The binder covered a surface made of strands bearing nonpolar and basic side chains, together with neighbouring loops rich in proline, alanine and acidic residues. This surface belonged to an AraC-type arabinose-binding/dimerisation domain-containing protein from Xanthomonadaceae, and the binder was a 68-residue minibinder with two helices.

Target sequence: MKTRLSLLLAALAATTLVPAAAHEPPATSAPAPRLADLAPPADGASERKVTPIGQYGATRVMQLQLKAGTTMPAHAAPERVLVVVLAGRGSFGFGTEQVPLHGRQVLHMAPGEEHSVNAETDLDLLLVRIDEATSD

Starting binder sequence: SEDERAILRFFRRLYRAFRVRADRLLADLARAGFSPDQVAEVDHDLDLSFERNTLPVRKRLRALARAR

Predicted starting complex, target first:
């Protein structure tokens, strides 16, 4: 049994129904600002700070700030992902390959590409997650 | 290969279905008064959980497809 946790997550998500008797404010709508400020450097209080930037059709943009020493074990997004390095140093692992990062770079990951992350310094990233149309 | 494309299509469809439920949970958290930062952290945790936990199954499916 290889995916018991995935089945638990699907079951958990399915049980969060709330009757929609009166609709909440537009906090549930995905904002798509023409212009957005990015978060300032994180204060280091937590290993990770996530700042949503916008939802642009099938593309989600978020800022991910990692404290120095933070690692993220191997994972693979089903989306195409562009990683814009805003500041800091670190590396992404792709199997046995380690790709060092520094500010002013863009890293591309194809859909389904397994990777891991290591922050050597505080690492400030902008993630552009692109859910591409499929011909299925 | 066609098998590899089919496996990827399956996981994209699974992810889209997962996001429908995830987005409902995130909306419920916002209505319950959790801060935007808390909701964003859960949002990222949900994606990481999906991505980490589906990786072994994806690898197994690729191995089974190659055995055909």

All structures and changes in binding were computed, not measured. Each mutant carried one edit to the binder and was compared with the current lead, initially the starting design.

The first mutant changed arginine 52 to isoleucine in helix 2, where the arginine lay against target Pro73 and His75. The Ile52 form was predicted to grip the target about as tightly, and was not retained. The pose shifted, and isoleucine touched only Pro73, suggesting that neither the charge nor the His75 contact contributed much.

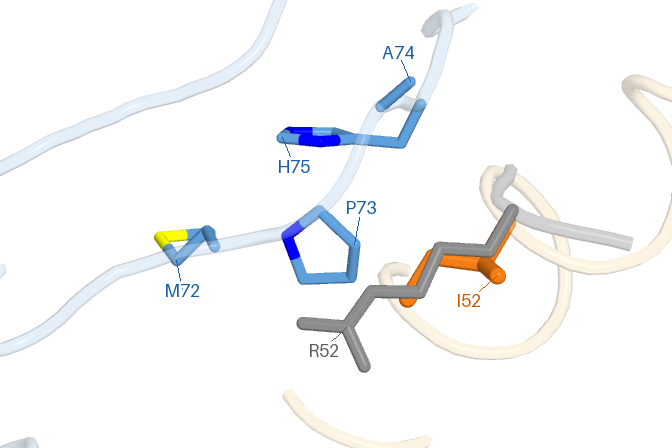
Arginine 52 (gray) to isoleucine (orange), with target Met72, Pro73, Ala74 and His75 in blue. These views use one predicted model apiece and draw its polar contacts as dashes; the description keeps to bonds found in a majority of the models.

Histidine 44 to glutamine replaced a helix 2 ring that hydrogen-bonded to target Arg48 and rested on the strand residues Arg48, Val50, Met62 and Leu64. The change decreased the computed affinity. Glutamine preserved the hydrogen bond but lost Met62 and Leu64, and in the shifted pose binder Phe50 left target Pro78. The hydrogen bond was apparently not enough without the ring's nonpolar packing.

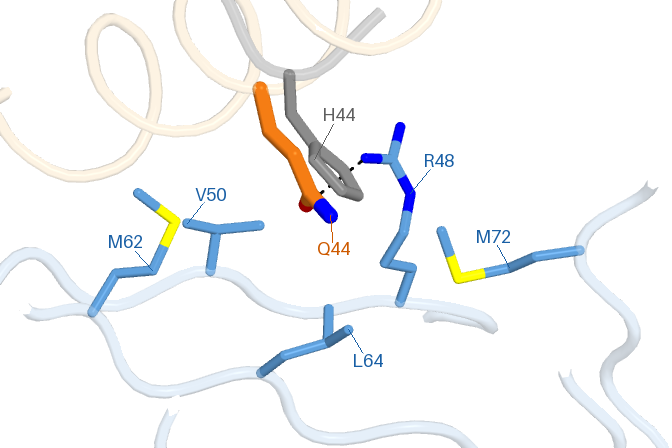
Histidine 44 to glutamine, with target Arg48, Val50, Met62, Leu64 and Met72.

In helix 1, arginine 13 to alanine altered a residue that formed a salt bridge with target Asp136. The edit seemed to hurt modelled binding. Alanine made no lasting contact and the binder shifted, so the charge pair probably helped to secure this helix to the end of the target chain.

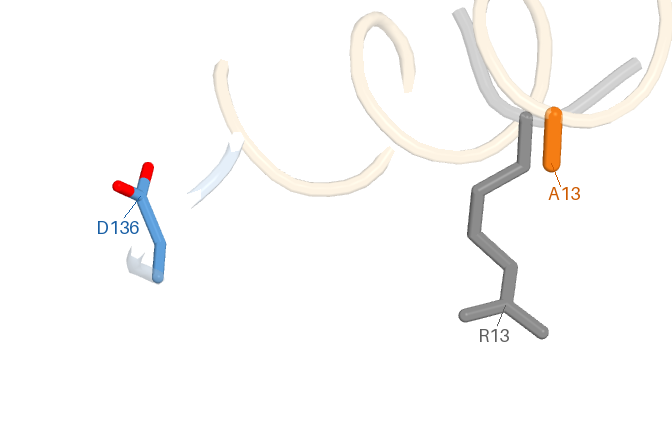
Arginine 13 to alanine, with target Asp136.

Valine 39 to isoleucine enlarged a helix 2 residue that had no persistent contact with the target. The predicted consequence for complex formation was negligible, and the starting design remained the current lead. Although the pose moved, isoleucine also stayed off the target, presumably leaving its extra carbon nothing to add to the interface.

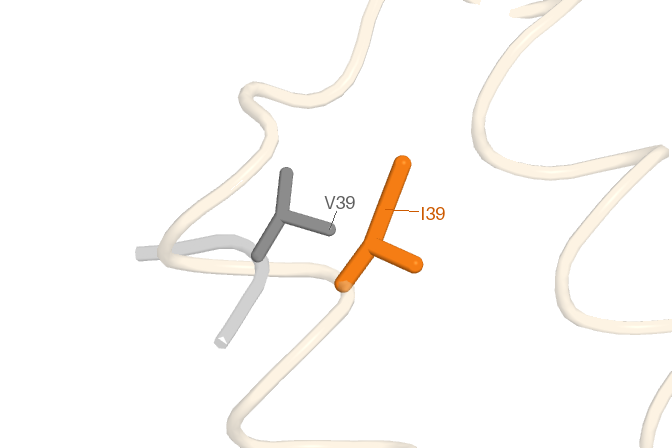
Valine 39 to isoleucine, with no target residue near enough to show.

Histidine 44 to phenylalanine exchanged the ring that hydrogen-bonded to target Arg48 and lay over Val50, Met62 and Leu64. The Phe44 form was predicted to grip the target more tightly and became the current lead. Phenylalanine gave up the hydrogen bond, kept the packing and also reached target Met72. As the pose adjusted, binder Glu41 replaced Ala40 against target Val50 and hydrogen-bonded to its backbone. Taken with the glutamine result, this suggested that the patch rewarded coverage by a nonpolar ring more than a polar link to Arg48.

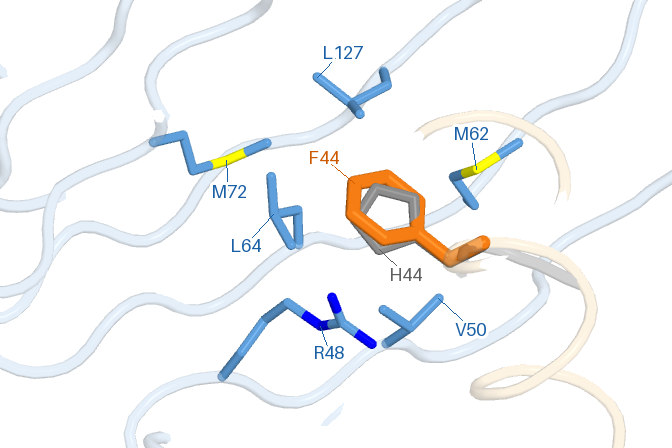
Histidine 44 to phenylalanine, with the earlier binder overlaid on the new pose beside target Arg48, Val50, Met62, Leu64, Met72 and Leu127.

Late in helix 2, the binder's own leucine 64, which made no stable target contact, was changed to alanine. This did not appreciably alter the computed affinity, and leucine was kept. Alanine was likewise unengaged, consistent with a position outside the interface.

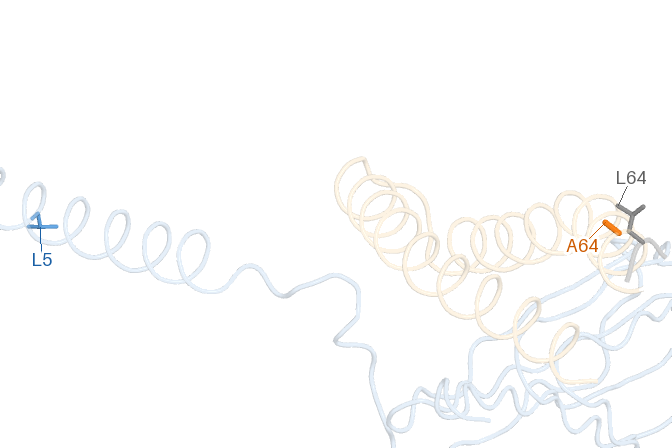
Binder leucine 64 to alanine, with target Leu5.

Alanine 67 to threonine affected the binder's penultimate residue, which had no regular partner on the target. The edit seemed not to matter for predicted binding and was set aside. The pose changed, but the new hydroxyl group was probably too distant to hydrogen-bond with the target.

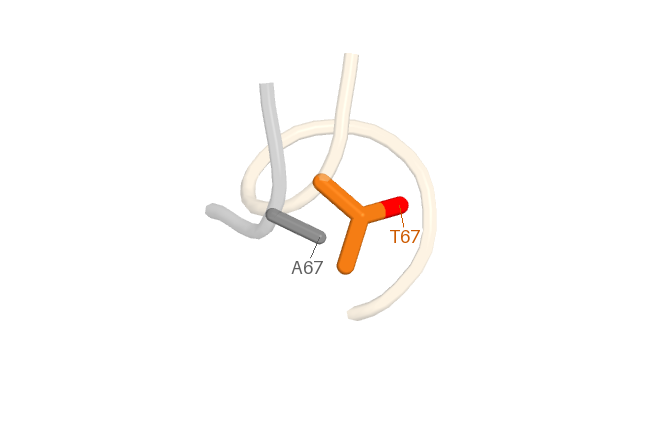
Alanine 67 to threonine, with the earlier binder overlaid on the new pose and no target residue in range.

Isoleucine 7 to glutamate placed a charge at a helix 1 position lacking any sustained target contact. Modelled complex formation showed neither gain nor loss, and the current lead stood. Glutamate found no partner either. In the shifted pose, binder Phe11 took over from Arg12 against target Pro78, perhaps an even exchange.

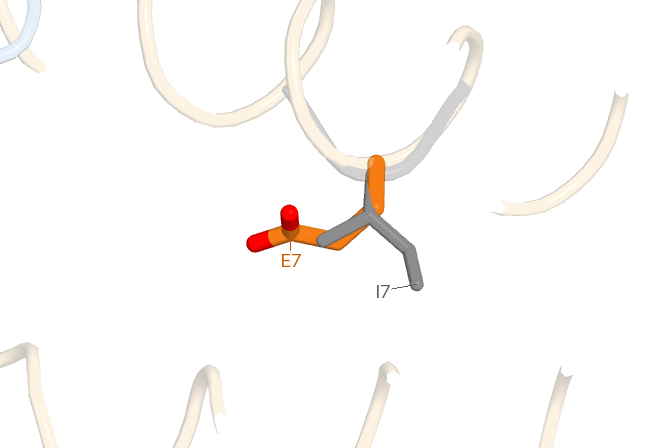
Isoleucine 7 to glutamate, with the earlier binder superposed on the new pose and no target residue nearby.

Aspartate 45 to arginine reversed the charge of a helix 2 residue that was salt-bridged to target Arg48. The Arg45 form was predicted to hold the target less tightly. Positive charges now faced each other, and the binder moved, separating its Glu41 from target Val50 while bringing its Leu55 onto target His75. Turning an attraction into a repulsion was the likely cause.

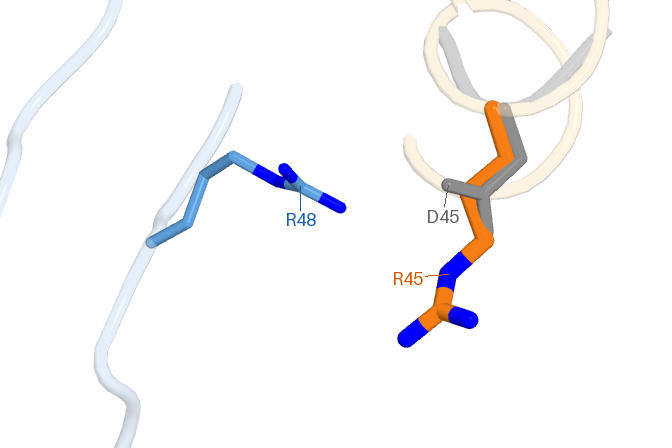
Aspartate 45 to arginine, with the earlier binder overlaid on the new pose beside target Arg48.

Phenylalanine 44 to leucine substituted a branched side chain for the ring spanning target Arg48, Val50, Met62, Leu64 and Met72. The change greatly decreased the computed affinity. Leucine reached neither Leu64 nor Met72, and binder Phe50 came away from target Pro78. The altered pose let binder Ala40 touch target Val50 and added a backbone hydrogen bond between binder Glu41 and target Arg48, evidently without compensating. Nonpolar character alone appeared insufficient without the reach of a ring.

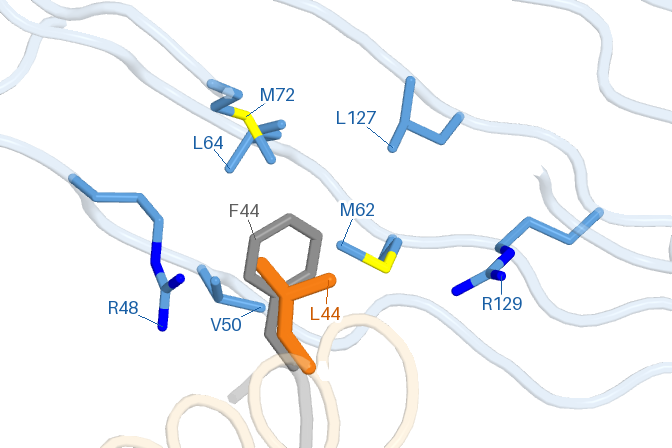
Phenylalanine 44 to leucine, with target Arg48, Val50, Met62, Leu64, Met72, Leu127 and Arg129.

Leucine 8 to asparagine put a polar group in helix 1 where leucine had leaned on target Pro111. The edit seemed to help predicted binding, and this mutant, which also carried Phe44, became the current lead. Asparagine only grazed Pro111 and Gly112, while binder Arg62 gained a hydrogen bond to the backbone of target Gly112. The benefit may therefore have been indirect, since the asparagine's own contacts did not explain it.

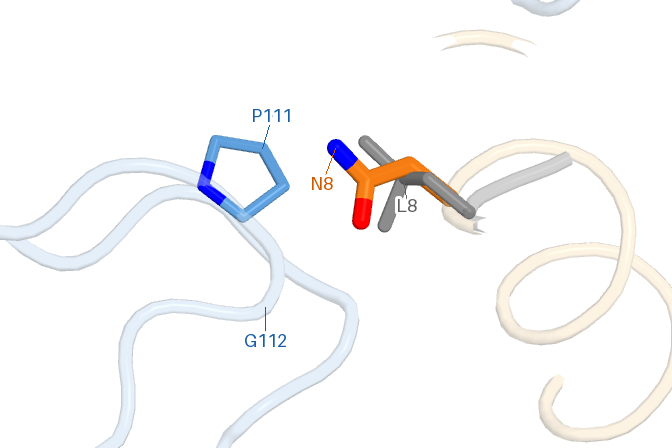
Leucine 8 to asparagine, with target Pro111 and Gly112.

Glutamate 4 to glutamine neutralised a residue early in helix 1 that did not consistently meet the target. It made essentially no difference to computed complex formation and was not carried forward. The pose shifted, but glutamine remained unengaged, suggesting that this charge lay too far away to matter.

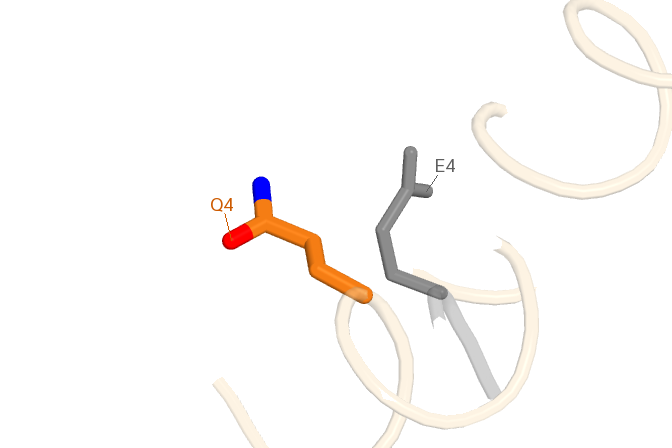
Glutamate 4 to glutamine, with no target residue close enough to appear.

Arginine 52 to isoleucine was then applied to the current lead, in which the arginine touched only target Pro73. The Ile52 form was again expected to grip about as tightly, and arginine stayed. Isoleucine preserved the Pro73 contact, which apparently could be supplied by the hydrocarbon portion of either side chain.

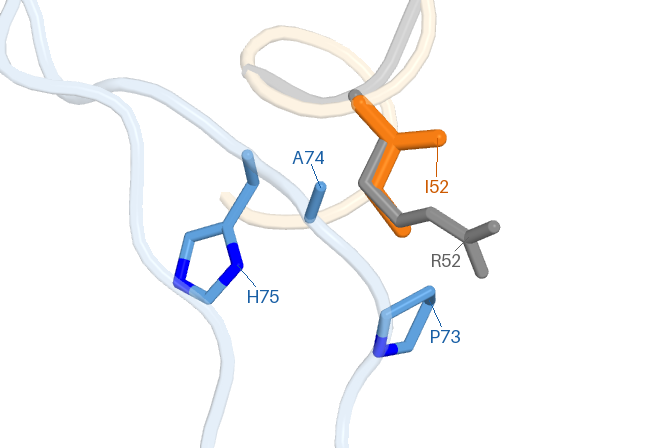
Arginine 52 to isoleucine, with the earlier binder overlaid on the new pose beside target Pro73, Ala74 and His75.

Phenylalanine 11 to tryptophan enlarged a helix 1 ring that just brushed target Pro78. The change sharply lowered the predicted affinity. Tryptophan pressed against target Ala76, Ala77, Pro78 and Gly112. The binder shifted, its Arg52 met target His75, and its Arg58 replaced Arg62 in hydrogen-bonding to the Gly112 backbone. The added contacts did not account for so large a loss, although the bulky ring may have forced a less favorable fit against the loops.

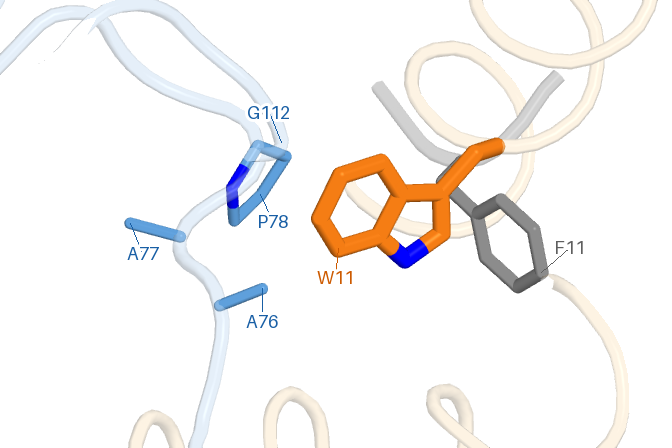
Phenylalanine 11 to tryptophan, with target Ala76, Ala77, Pro78 and Gly112.

Leucine 55 to methionine altered a helix 2 residue seated against target Ala74 and Glu114. In the model, the edit seemed to hurt binding. Methionine kept Glu114 but traded Ala74 for His75, and the shift brought binder Glu51 against target Pro78. Branched leucine may have fitted this spot better than a longer, more flexible chain.

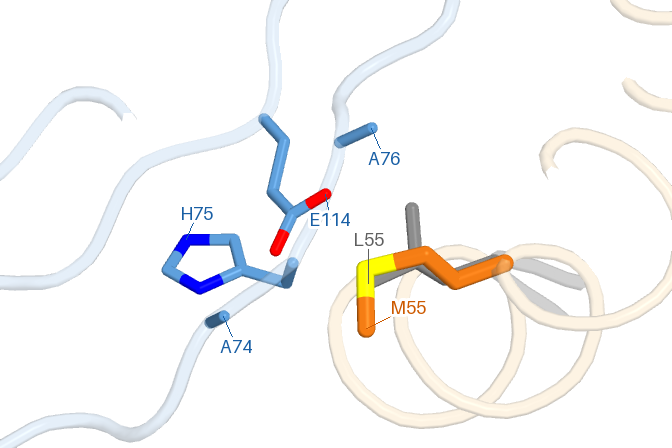
Leucine 55 to methionine, with target Ala74, His75, Ala76 and Glu114.

Phenylalanine 44 to valine shortened the side chain covering target Arg48, Val50, Met62, Leu64 and Met72. The predicted consequence for complex formation was a loss. In the shifted pose, valine missed Leu64 and Met72, and binder Asp47 no longer packed against target Arg129. This again pointed to a need for reach, although the contacts did not clearly explain why leucine had cost more than the smaller valine.

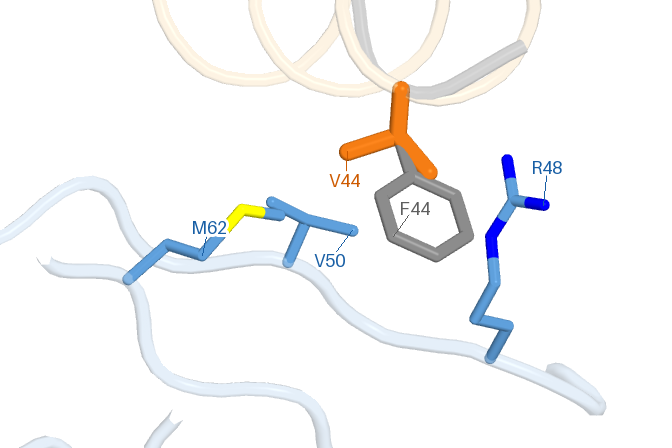
Phenylalanine 44 to valine, with the earlier binder overlaid on the new pose beside target Arg48, Val50 and Met62.

The best design overall combined histidine 44 to phenylalanine with leucine 8 to asparagine. It was predicted to bind far better than the starting design, and its interface was modelled with confidence.

Final binder sequence: SEDERAINRFFRRLYRAFRVRADRLLADLARAGFSPDQVAEVDFDLDLSFERNTLPVRKRLRALARAR

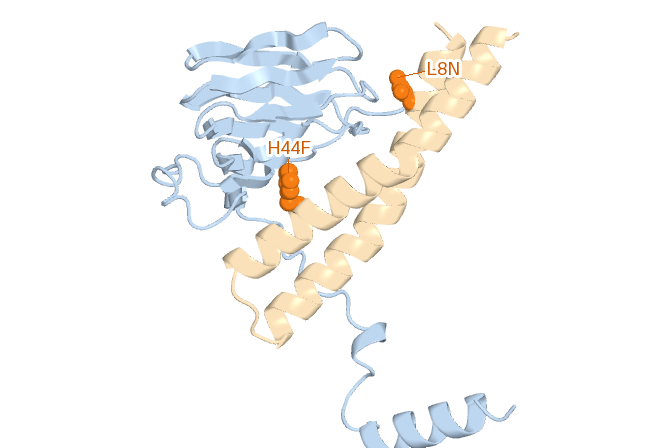
The whole final complex, with the target in pale blue, the binder in pale orange and the edited side chains Asn8 and Phe44 as orange spheres.

The predictions favored a nonpolar aromatic ring at binder position 44, able to cover the target's strands and reach Leu64 and Met72. They also favored complementary charges, with an acid at binder position 45 facing target Arg48 and a base at position 13 facing target Asp136. Further salt bridges, present but never edited, joined binder Glu41, Asp43, Asp47 and Glu51 to the target's Arg48, Arg60 and Arg129, and binder Arg16 and Lys59 to target Asp131 and Glu114, respectively.

Against the target's loops, the predictions preferred the binder to carry polar asparagine over leucine at position 8, phenylalanine over tryptophan at 11, and leucine over methionine at 55. Position 52 accepted arginine or isoleucine, and edits away from the interface offered no computed benefit. The features to avoid, on this evidence, were non-aromatic side chains that fell short at position 44, a positive charge at 45, loss of the salt bridge at 13, and extra bulk at 11, even when it added contacts.